# Substitutions in a minibinder against a TrfB repressor domain protein

The target was a TrfB transcriptional repressor protein domain-containing protein from Betaproteobacteria.

Target sequence: MKLKRLSPDEFDSLPWMAKTRFHDQTWSILRAVLVDGRTQADVATEYGVSKQRVNSLMGDFKRNYIAQAAATSNAVVSVTLEMPEQLALEVAGLLDALKACTDEDKKTEALEKAQNAVRRATKLLKG

Starting minibinder sequence: SDDFETELLMLYMKAQESGNEKQKAIFSTLMKLVEIADANRDSPEGRKLMARTIDLGEAALDQAEREAAQ

Nothing was measured in a lab: every structure and every outcome here was a computer prediction.

Step 1. L11I yielded a binder predicted to grip the target about as firmly as the starting sequence, which served as the first working design. The substitution, in the binder's first helix, kept a hydrophobic side chain of the same size and moved its branch closer to the backbone. Neither version could be placed reliably on the target, so there were no contacts to compare. L11 stayed.

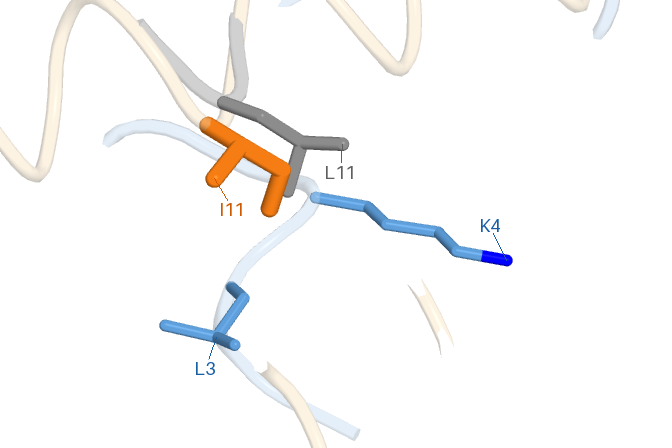
L11I near target L3 and K4, with the old binder overlaid on the new pose, the old side chain in gray, the new one in orange and target residues in blue. In every panel, a dashed line is a polar contact in that particular model; some don't hold up in repeat predictions, and the text doesn't count them.

Step 2. The prediction for Y12S placed it below the working design. Serine kept a hydroxyl at this first-helix position but gave up tyrosine's broad aromatic ring. The loss suggested that the ring was useful, although both poses were too uncertain to show how. Y12 was retained.

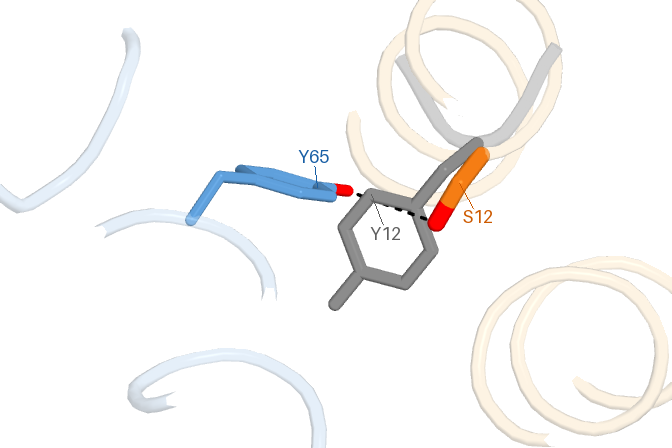
Y12S near target Y65, with the old binder overlaid on the new pose.

Step 3. Next came F4I, which left predicted binding about where it was. Near the start of the first helix, a flat aromatic side chain became a smaller, branched one that was still hydrophobic. The binder's position remained unresolved with either residue, and the substitution was set aside.

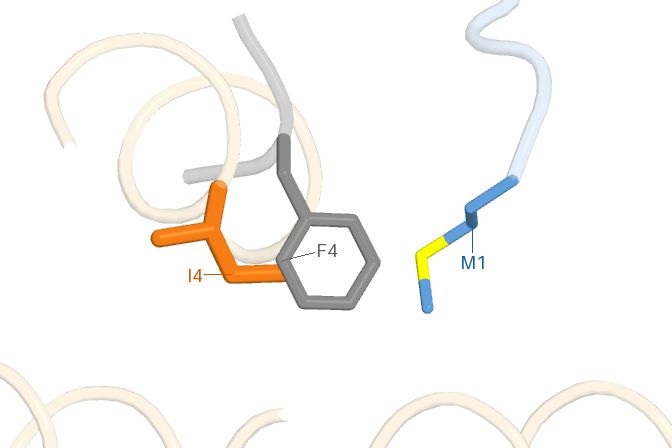
F4I beside target M1.

Step 4. M13I/E58R appeared, in the modelling, to leave the binder about as potent at binding as the working design. It replaced a flexible methionine in the first helix with a stiffer hydrophobic residue and reversed a charge in the third helix. No dependable contacts were available before or after, and the pair could have been individually neutral or mutually offsetting. Neither was kept.

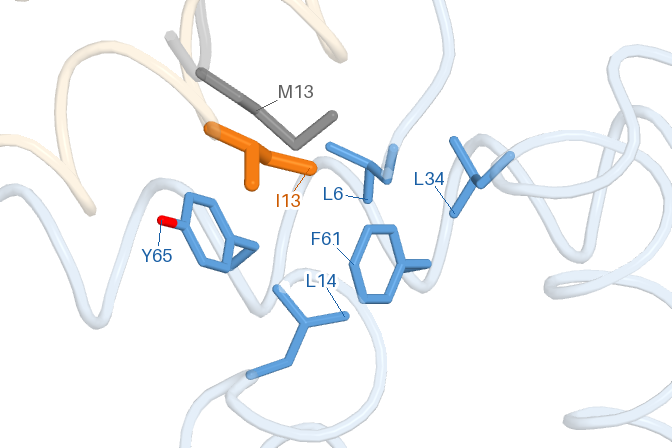
M13I among target L6, L14, L34, F61 and Y65.

Step 5. M13Q gave a binder expected to hold the target less firmly than the working design. Glutamine is about as long as methionine but ends in a polar amide. Since isoleucine had been tolerated as part of a pair, one reading was that this position preferred a hydrophobic side chain, though there was no trustworthy pose to confirm it. M13 stayed.

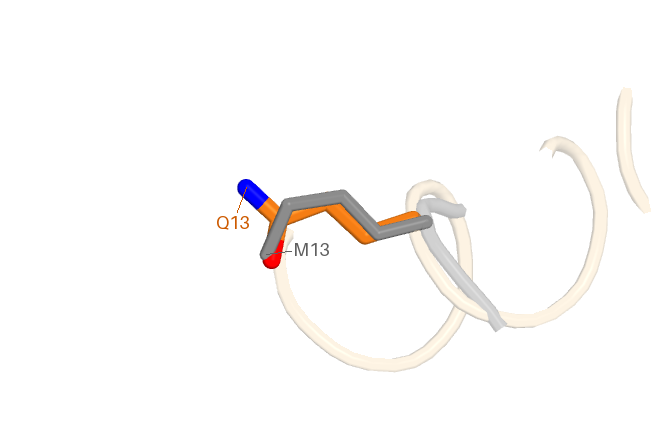
M13Q with the old binder overlaid on the new pose and no target residue near enough to draw.

Step 6. Modelled against the target, F4Y/E65M came out roughly level with the working design. One substitution added a hydroxyl to an aromatic ring in the first helix, and the other exchanged an acid for a hydrophobic side chain in the third. The binder still had no well-defined place on the target, and the starting sequence remained the working design.

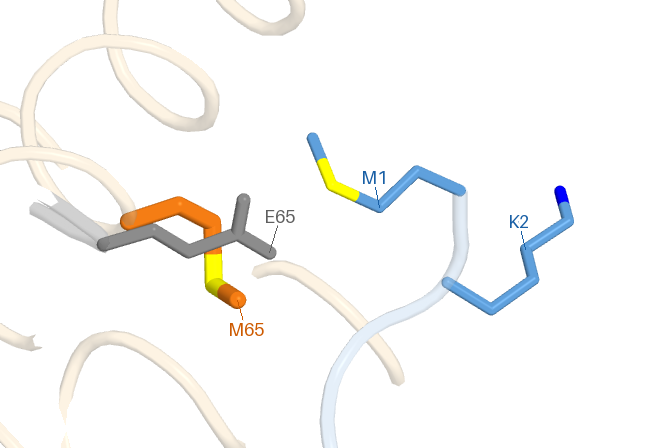
E65M beside target M1 and K2.

Step 7. Then there was Q16N, which helped predicted binding. Shortening this first-helix side chain by one methylene group preserved its amide, and the binder now settled into a confident pose. Binder N16 both hydrogen-bonded to target Y65 and packed against it. A tyrosine offers a polar hydroxyl next to a flat ring, and the shorter amide plausibly had the reach to use both features. Q16N entered the working design.

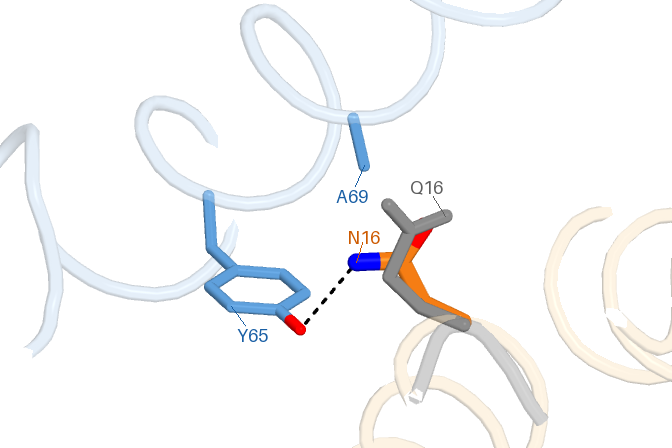
Q16N near target Y65 and A69, with the old binder overlaid on the new pose.

Step 8. N16Y was predicted to make the binder far less potent at binding than the new working design. Where asparagine had bonded to and rested against target Y65, tyrosine left the whole binder without a reliable placement. Tyrosine can form hydrogen bonds too, so its bulk and much longer reach were the likelier problem. N16 was retained.

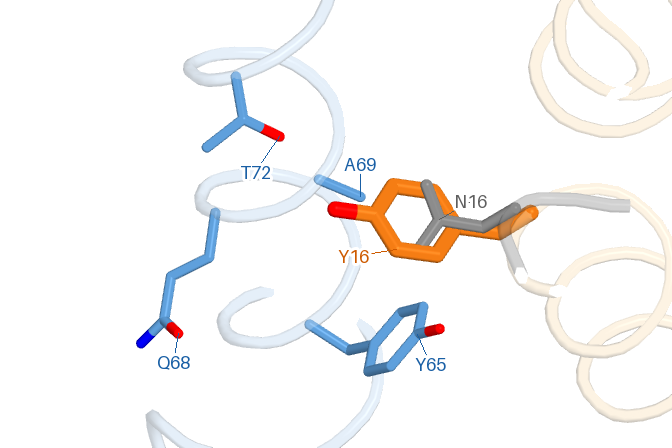
N16Y near target Y65, Q68, A69 and T72, with the variant overlaid on the earlier design's pose.

Step 9. L9H produced a binder whose computed grip was far weaker than the working design's. Binder L9, in the first helix, had packed against target F61 and K62, where an aromatic ring and the hydrocarbon stem of a lysine can make a greasy surface. With histidine the pose became uncertain, perhaps because a rigid, polar ring matched that surface poorly. The substitution was dropped.

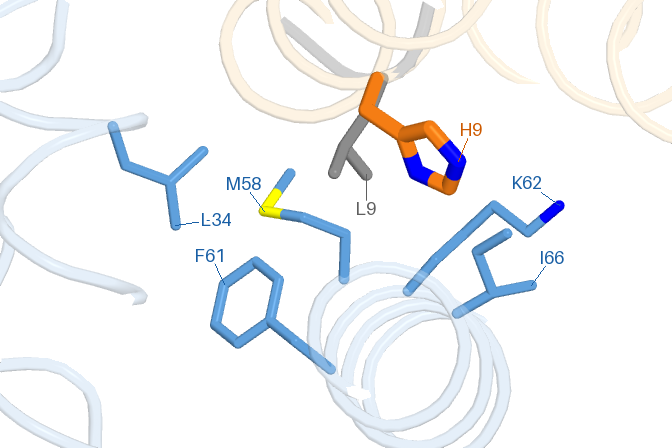
L9H among target L34, M58, F61, K62 and I66, with the variant overlaid on the earlier design's pose.

Step 10. The calculation put E7S about even with the working design. Binder E7, in the first helix, had leaned on target M1, whereas serine hydrogen-bonded to the backbone of target K2. Farther along, binder K14 gained a hydrogen bond to the backbone of target R5. The new bonds brought no net advantage, possibly because polar groups must give up bonds to water to pair with each other. E7 stayed.

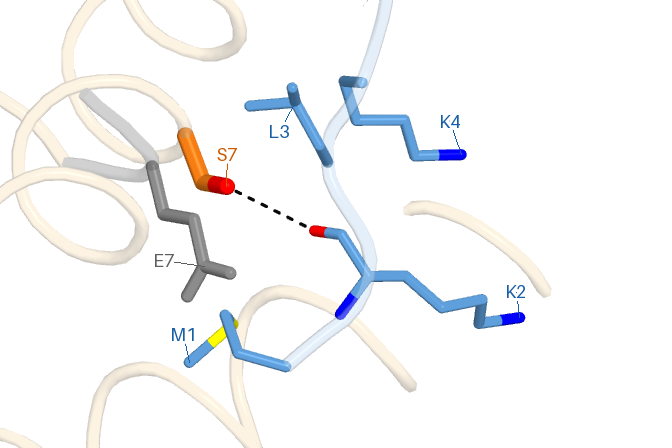
E7S beside target M1, K2, L3 and K4.

Step 11. As for L9K, it hurt predicted binding badly. Leucine's packing against target F61 and K62 gave way to a complex with no settled arrangement. Lysine would have brought a positive charge to a hydrophobic contact, next to a target lysine. Together with the histidine result, this pointed to a need for a nonpolar side chain here, and L9 was kept.

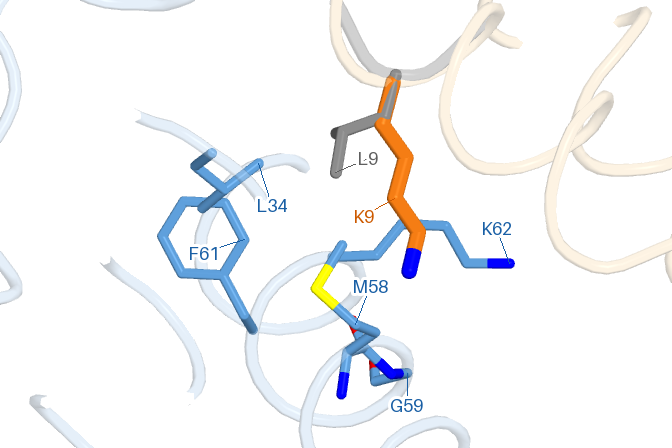
L9K among target L34, M58, G59, F61 and K62, with the variant overlaid on the earlier design's pose.

Step 12. N16L left the binder with far lower expected binding potency than the working design. Leucine is close to asparagine in shape, but its side chain cannot make the hydrogen bond to target Y65, and the variant could not be positioned with confidence. With glutamine, tyrosine and leucine all faring worse than asparagine, the position seemed to need both short reach and polarity. N16 stayed.

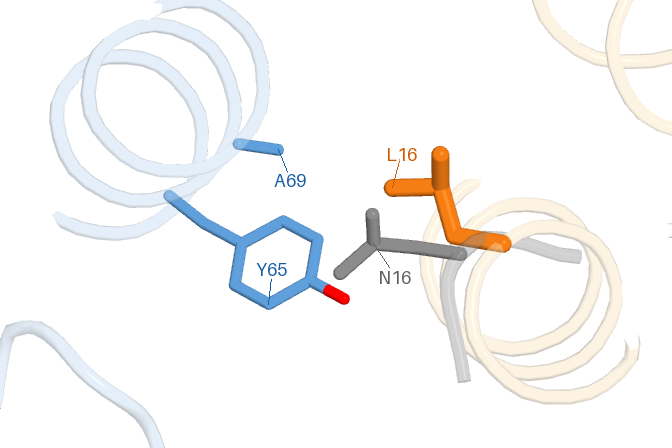
N16L near target Y65 and A69.

Step 13. E17M yielded a binder predicted to grip the target more firmly than the working design. Binder E17, late in the first helix, had only grazed target E10, another acid, while methionine packed against it. Removing a like-charge repulsion and adding a flexible nonpolar surface could both have helped. Binder K14 also gained a hydrogen bond to the backbone of target R5, although that bond had appeared in step 10 without an overall benefit. Meanwhile, binder F4 and E7 lost their packing against target M1, and binder M10 came off target L3. E17M was carried forward alongside Q16N.

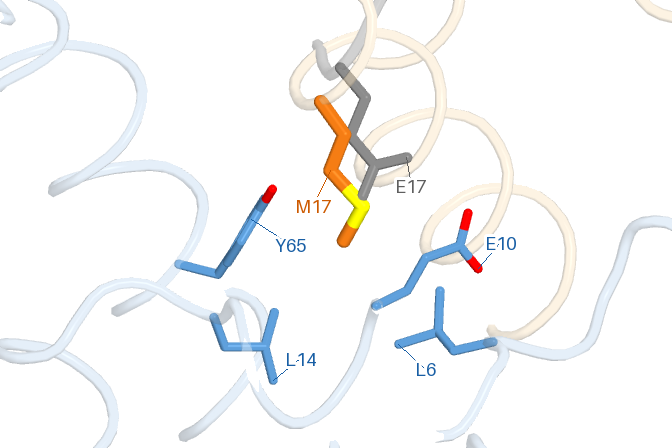
E17M among target L6, E10, L14 and Y65.

Step 14. The prediction for L11G/M31L placed it far above the working design. The contacts at the two sites did little to explain this. In the first helix, G11 only brushed target L3, as L11 had, and in the second, M31's packing against target I66 became a glancing contact of L31 with target K62 and I66. The pose shifted, however. Binder E5 gained a salt bridge with target K62, and binder E7 gained one with target R5 plus a hydrogen bond to the backbone of target L3, while binder M10 lost its packing against target K4. The changed side chains may have let the binder sit where its existing acids could pair with target bases. Neither substitution was tested alone, so the credit belonged to the pair, and both joined the working design.

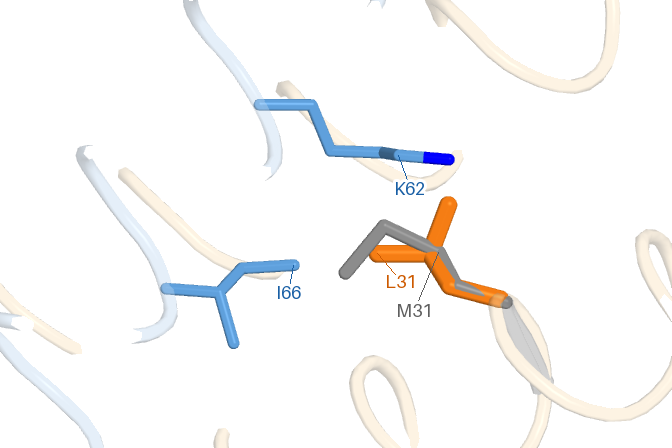
M31L near target K62 and I66, with the old binder overlaid on the new pose.

Step 15. Y12S came up again, and in this background it did great harm to predicted binding. Binder Y12 had lain against Y65, I66 and A69, a largely hydrophobic patch on a target helix. With serine, no convincing pose remained. So small a side chain presumably could not cover the patch, a reading consistent with the loss in step 2. Y12 was retained.

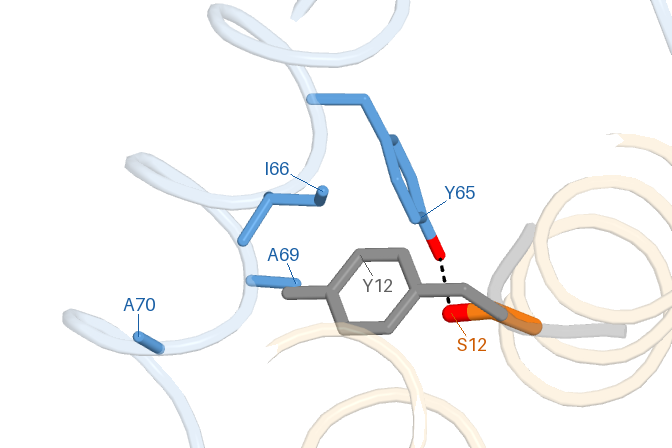
Y12S beside target Y65, I66, A69 and A70.

Step 16. I26A was computed to leave the binder about as potent at binding as the working design. Neither isoleucine nor alanine made a lasting target contact from this second-helix position, which probably explained why trimming the side chain mattered so little. The substitution was not adopted.

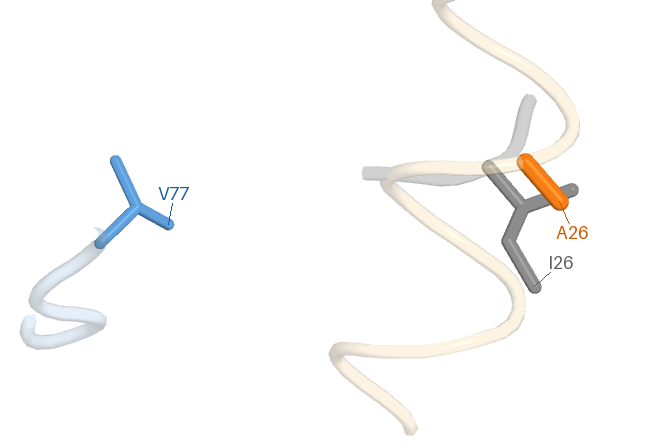
I26A with target V77.

Step 17. E7L/L33W gave a binder modelled to hold the target less firmly than the working design. Binder E7 had packed against target K2, hydrogen-bonded to the backbone of target L3 and formed a salt bridge with target R5. Leucine merely skimmed target M1 and K4. Position 33, in the second helix, had no consistent target contact with either residue. The pose also moved, taking binder M17 off target L6 and binder K24 off target A69. Losing an acid beside the target's basic N-terminus was a plausible cause, but an indirect effect of the tryptophan could not be excluded. Both substitutions were discarded.

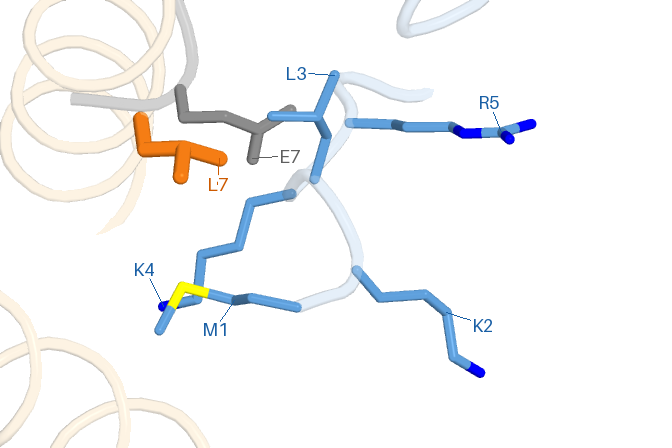
E7L beside target M1, K2, L3, K4 and R5.

Step 18. In the modelled ranking, N40Y/D62P fell far below the working design. Binder N40, in the second helix, had made no regular target contact, while tyrosine packed against target E85 and A88 in a shifted pose. Binder D62, in the third helix, had rested on target M1, and proline kept no stable contact. Binder F27 and L33 picked up packing against target L3 and V91, respectively, but binder E7 lost its salt bridge with target R5 and binder L61 left target L3. Proline lacks the backbone hydrogen that a helix relies on and may have distorted this one, or tyrosine may have favored a poorer arrangement. Neither was kept.

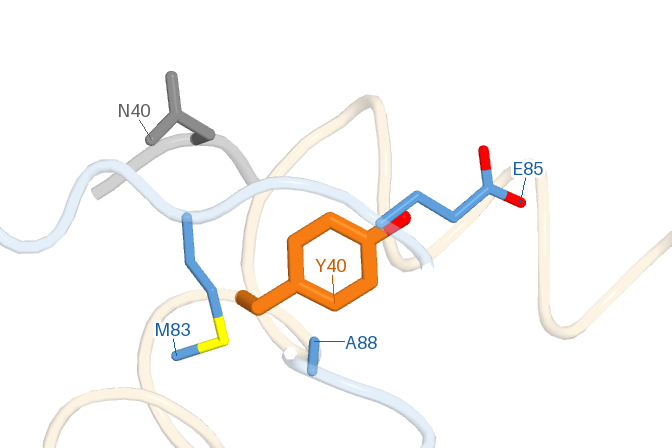
N40Y near target M83, E85 and A88, with the old binder overlaid on the new pose.

Step 19. Next was K32N/N40W, which made little difference to predicted binding. It removed a positive charge and added a large aromatic ring, both in the second helix, and neither site engaged the target consistently before or after. The tolerance for tryptophan at position 40 cast more suspicion on the proline in step 18, without isolating it. The working design was unchanged.

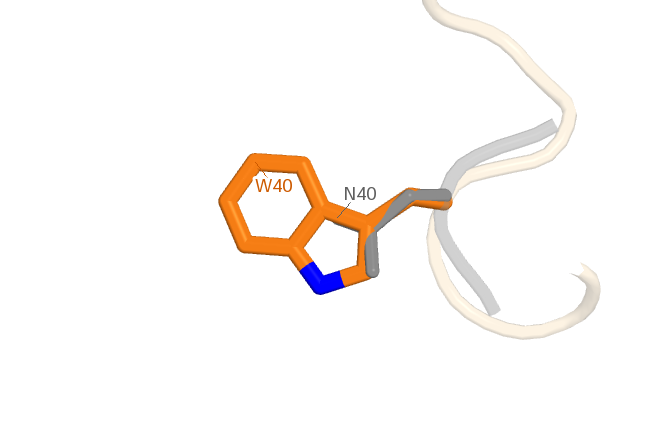
N40W with the old binder overlaid on the new pose and no target residue near enough to draw.

The best design overall was the one from step 14, carrying L11G/Q16N/E17M/M31L. It was predicted to bind far better than the start, and its interface was modelled with confidence.

Final sequence: SDDFETELLMGYMKANMSGNEKQKAIFSTLLKLVEIADANRDSPEGRKLMARTIDLGEAALDQAEREAAQ

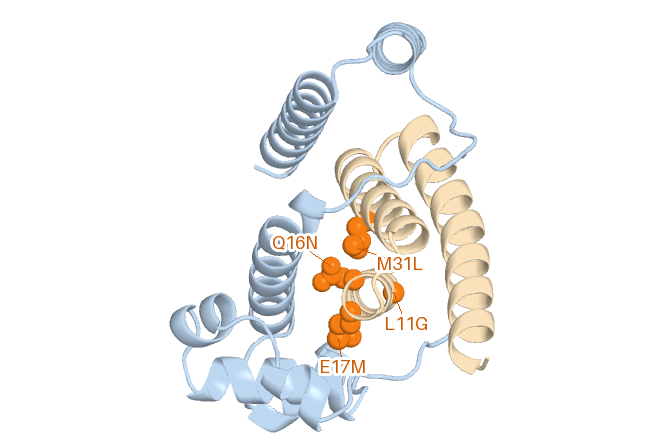
The whole final complex, with the target in pale blue, the binder in pale orange and the side chains that differ from the start as orange spheres.

Against this target, the predictions favored a binder whose first helix carried most of the interface around a hydrophobic center. That meant leucine at binder position 9 against target F61 and K62, and a large aromatic side chain at position 12 across target Y65, I66 and A69. Binder M10 packed against target R5, L6 and L34, and binder M13 against target L6, F61 and Y65. Position 16 did best with asparagine's short amide bonded to target Y65, and position 17 did better with methionine than with an acid beside target E10.

Around that center, the favored pose matched charges: binder D2, E5 and E7 paired with target K51, K62 and R5, respectively, and binder K14 with target E10. The E5 and E7 bridges appeared when glycine at position 11 and leucine at position 31 arrived together. Further support came from binder D3 and T6 at target Q40, binder K24 at target A69, and binder L61, D62 and E65 along the target's N-terminus, though these roles were not tested individually. Binder positions 26, 32 and 40 made no steady contact in this pose and tolerated some changes without benefit.

The predictions argued against polar or charged residues at binder position 9, a small residue at 12, a polar one at 13, and a longer, bulkier or purely hydrophobic one at 16. More tentatively, because the evidence came from paired substitutions, they also disfavored a hydrophobic replacement for the acid at position 7 and a proline in the third helix.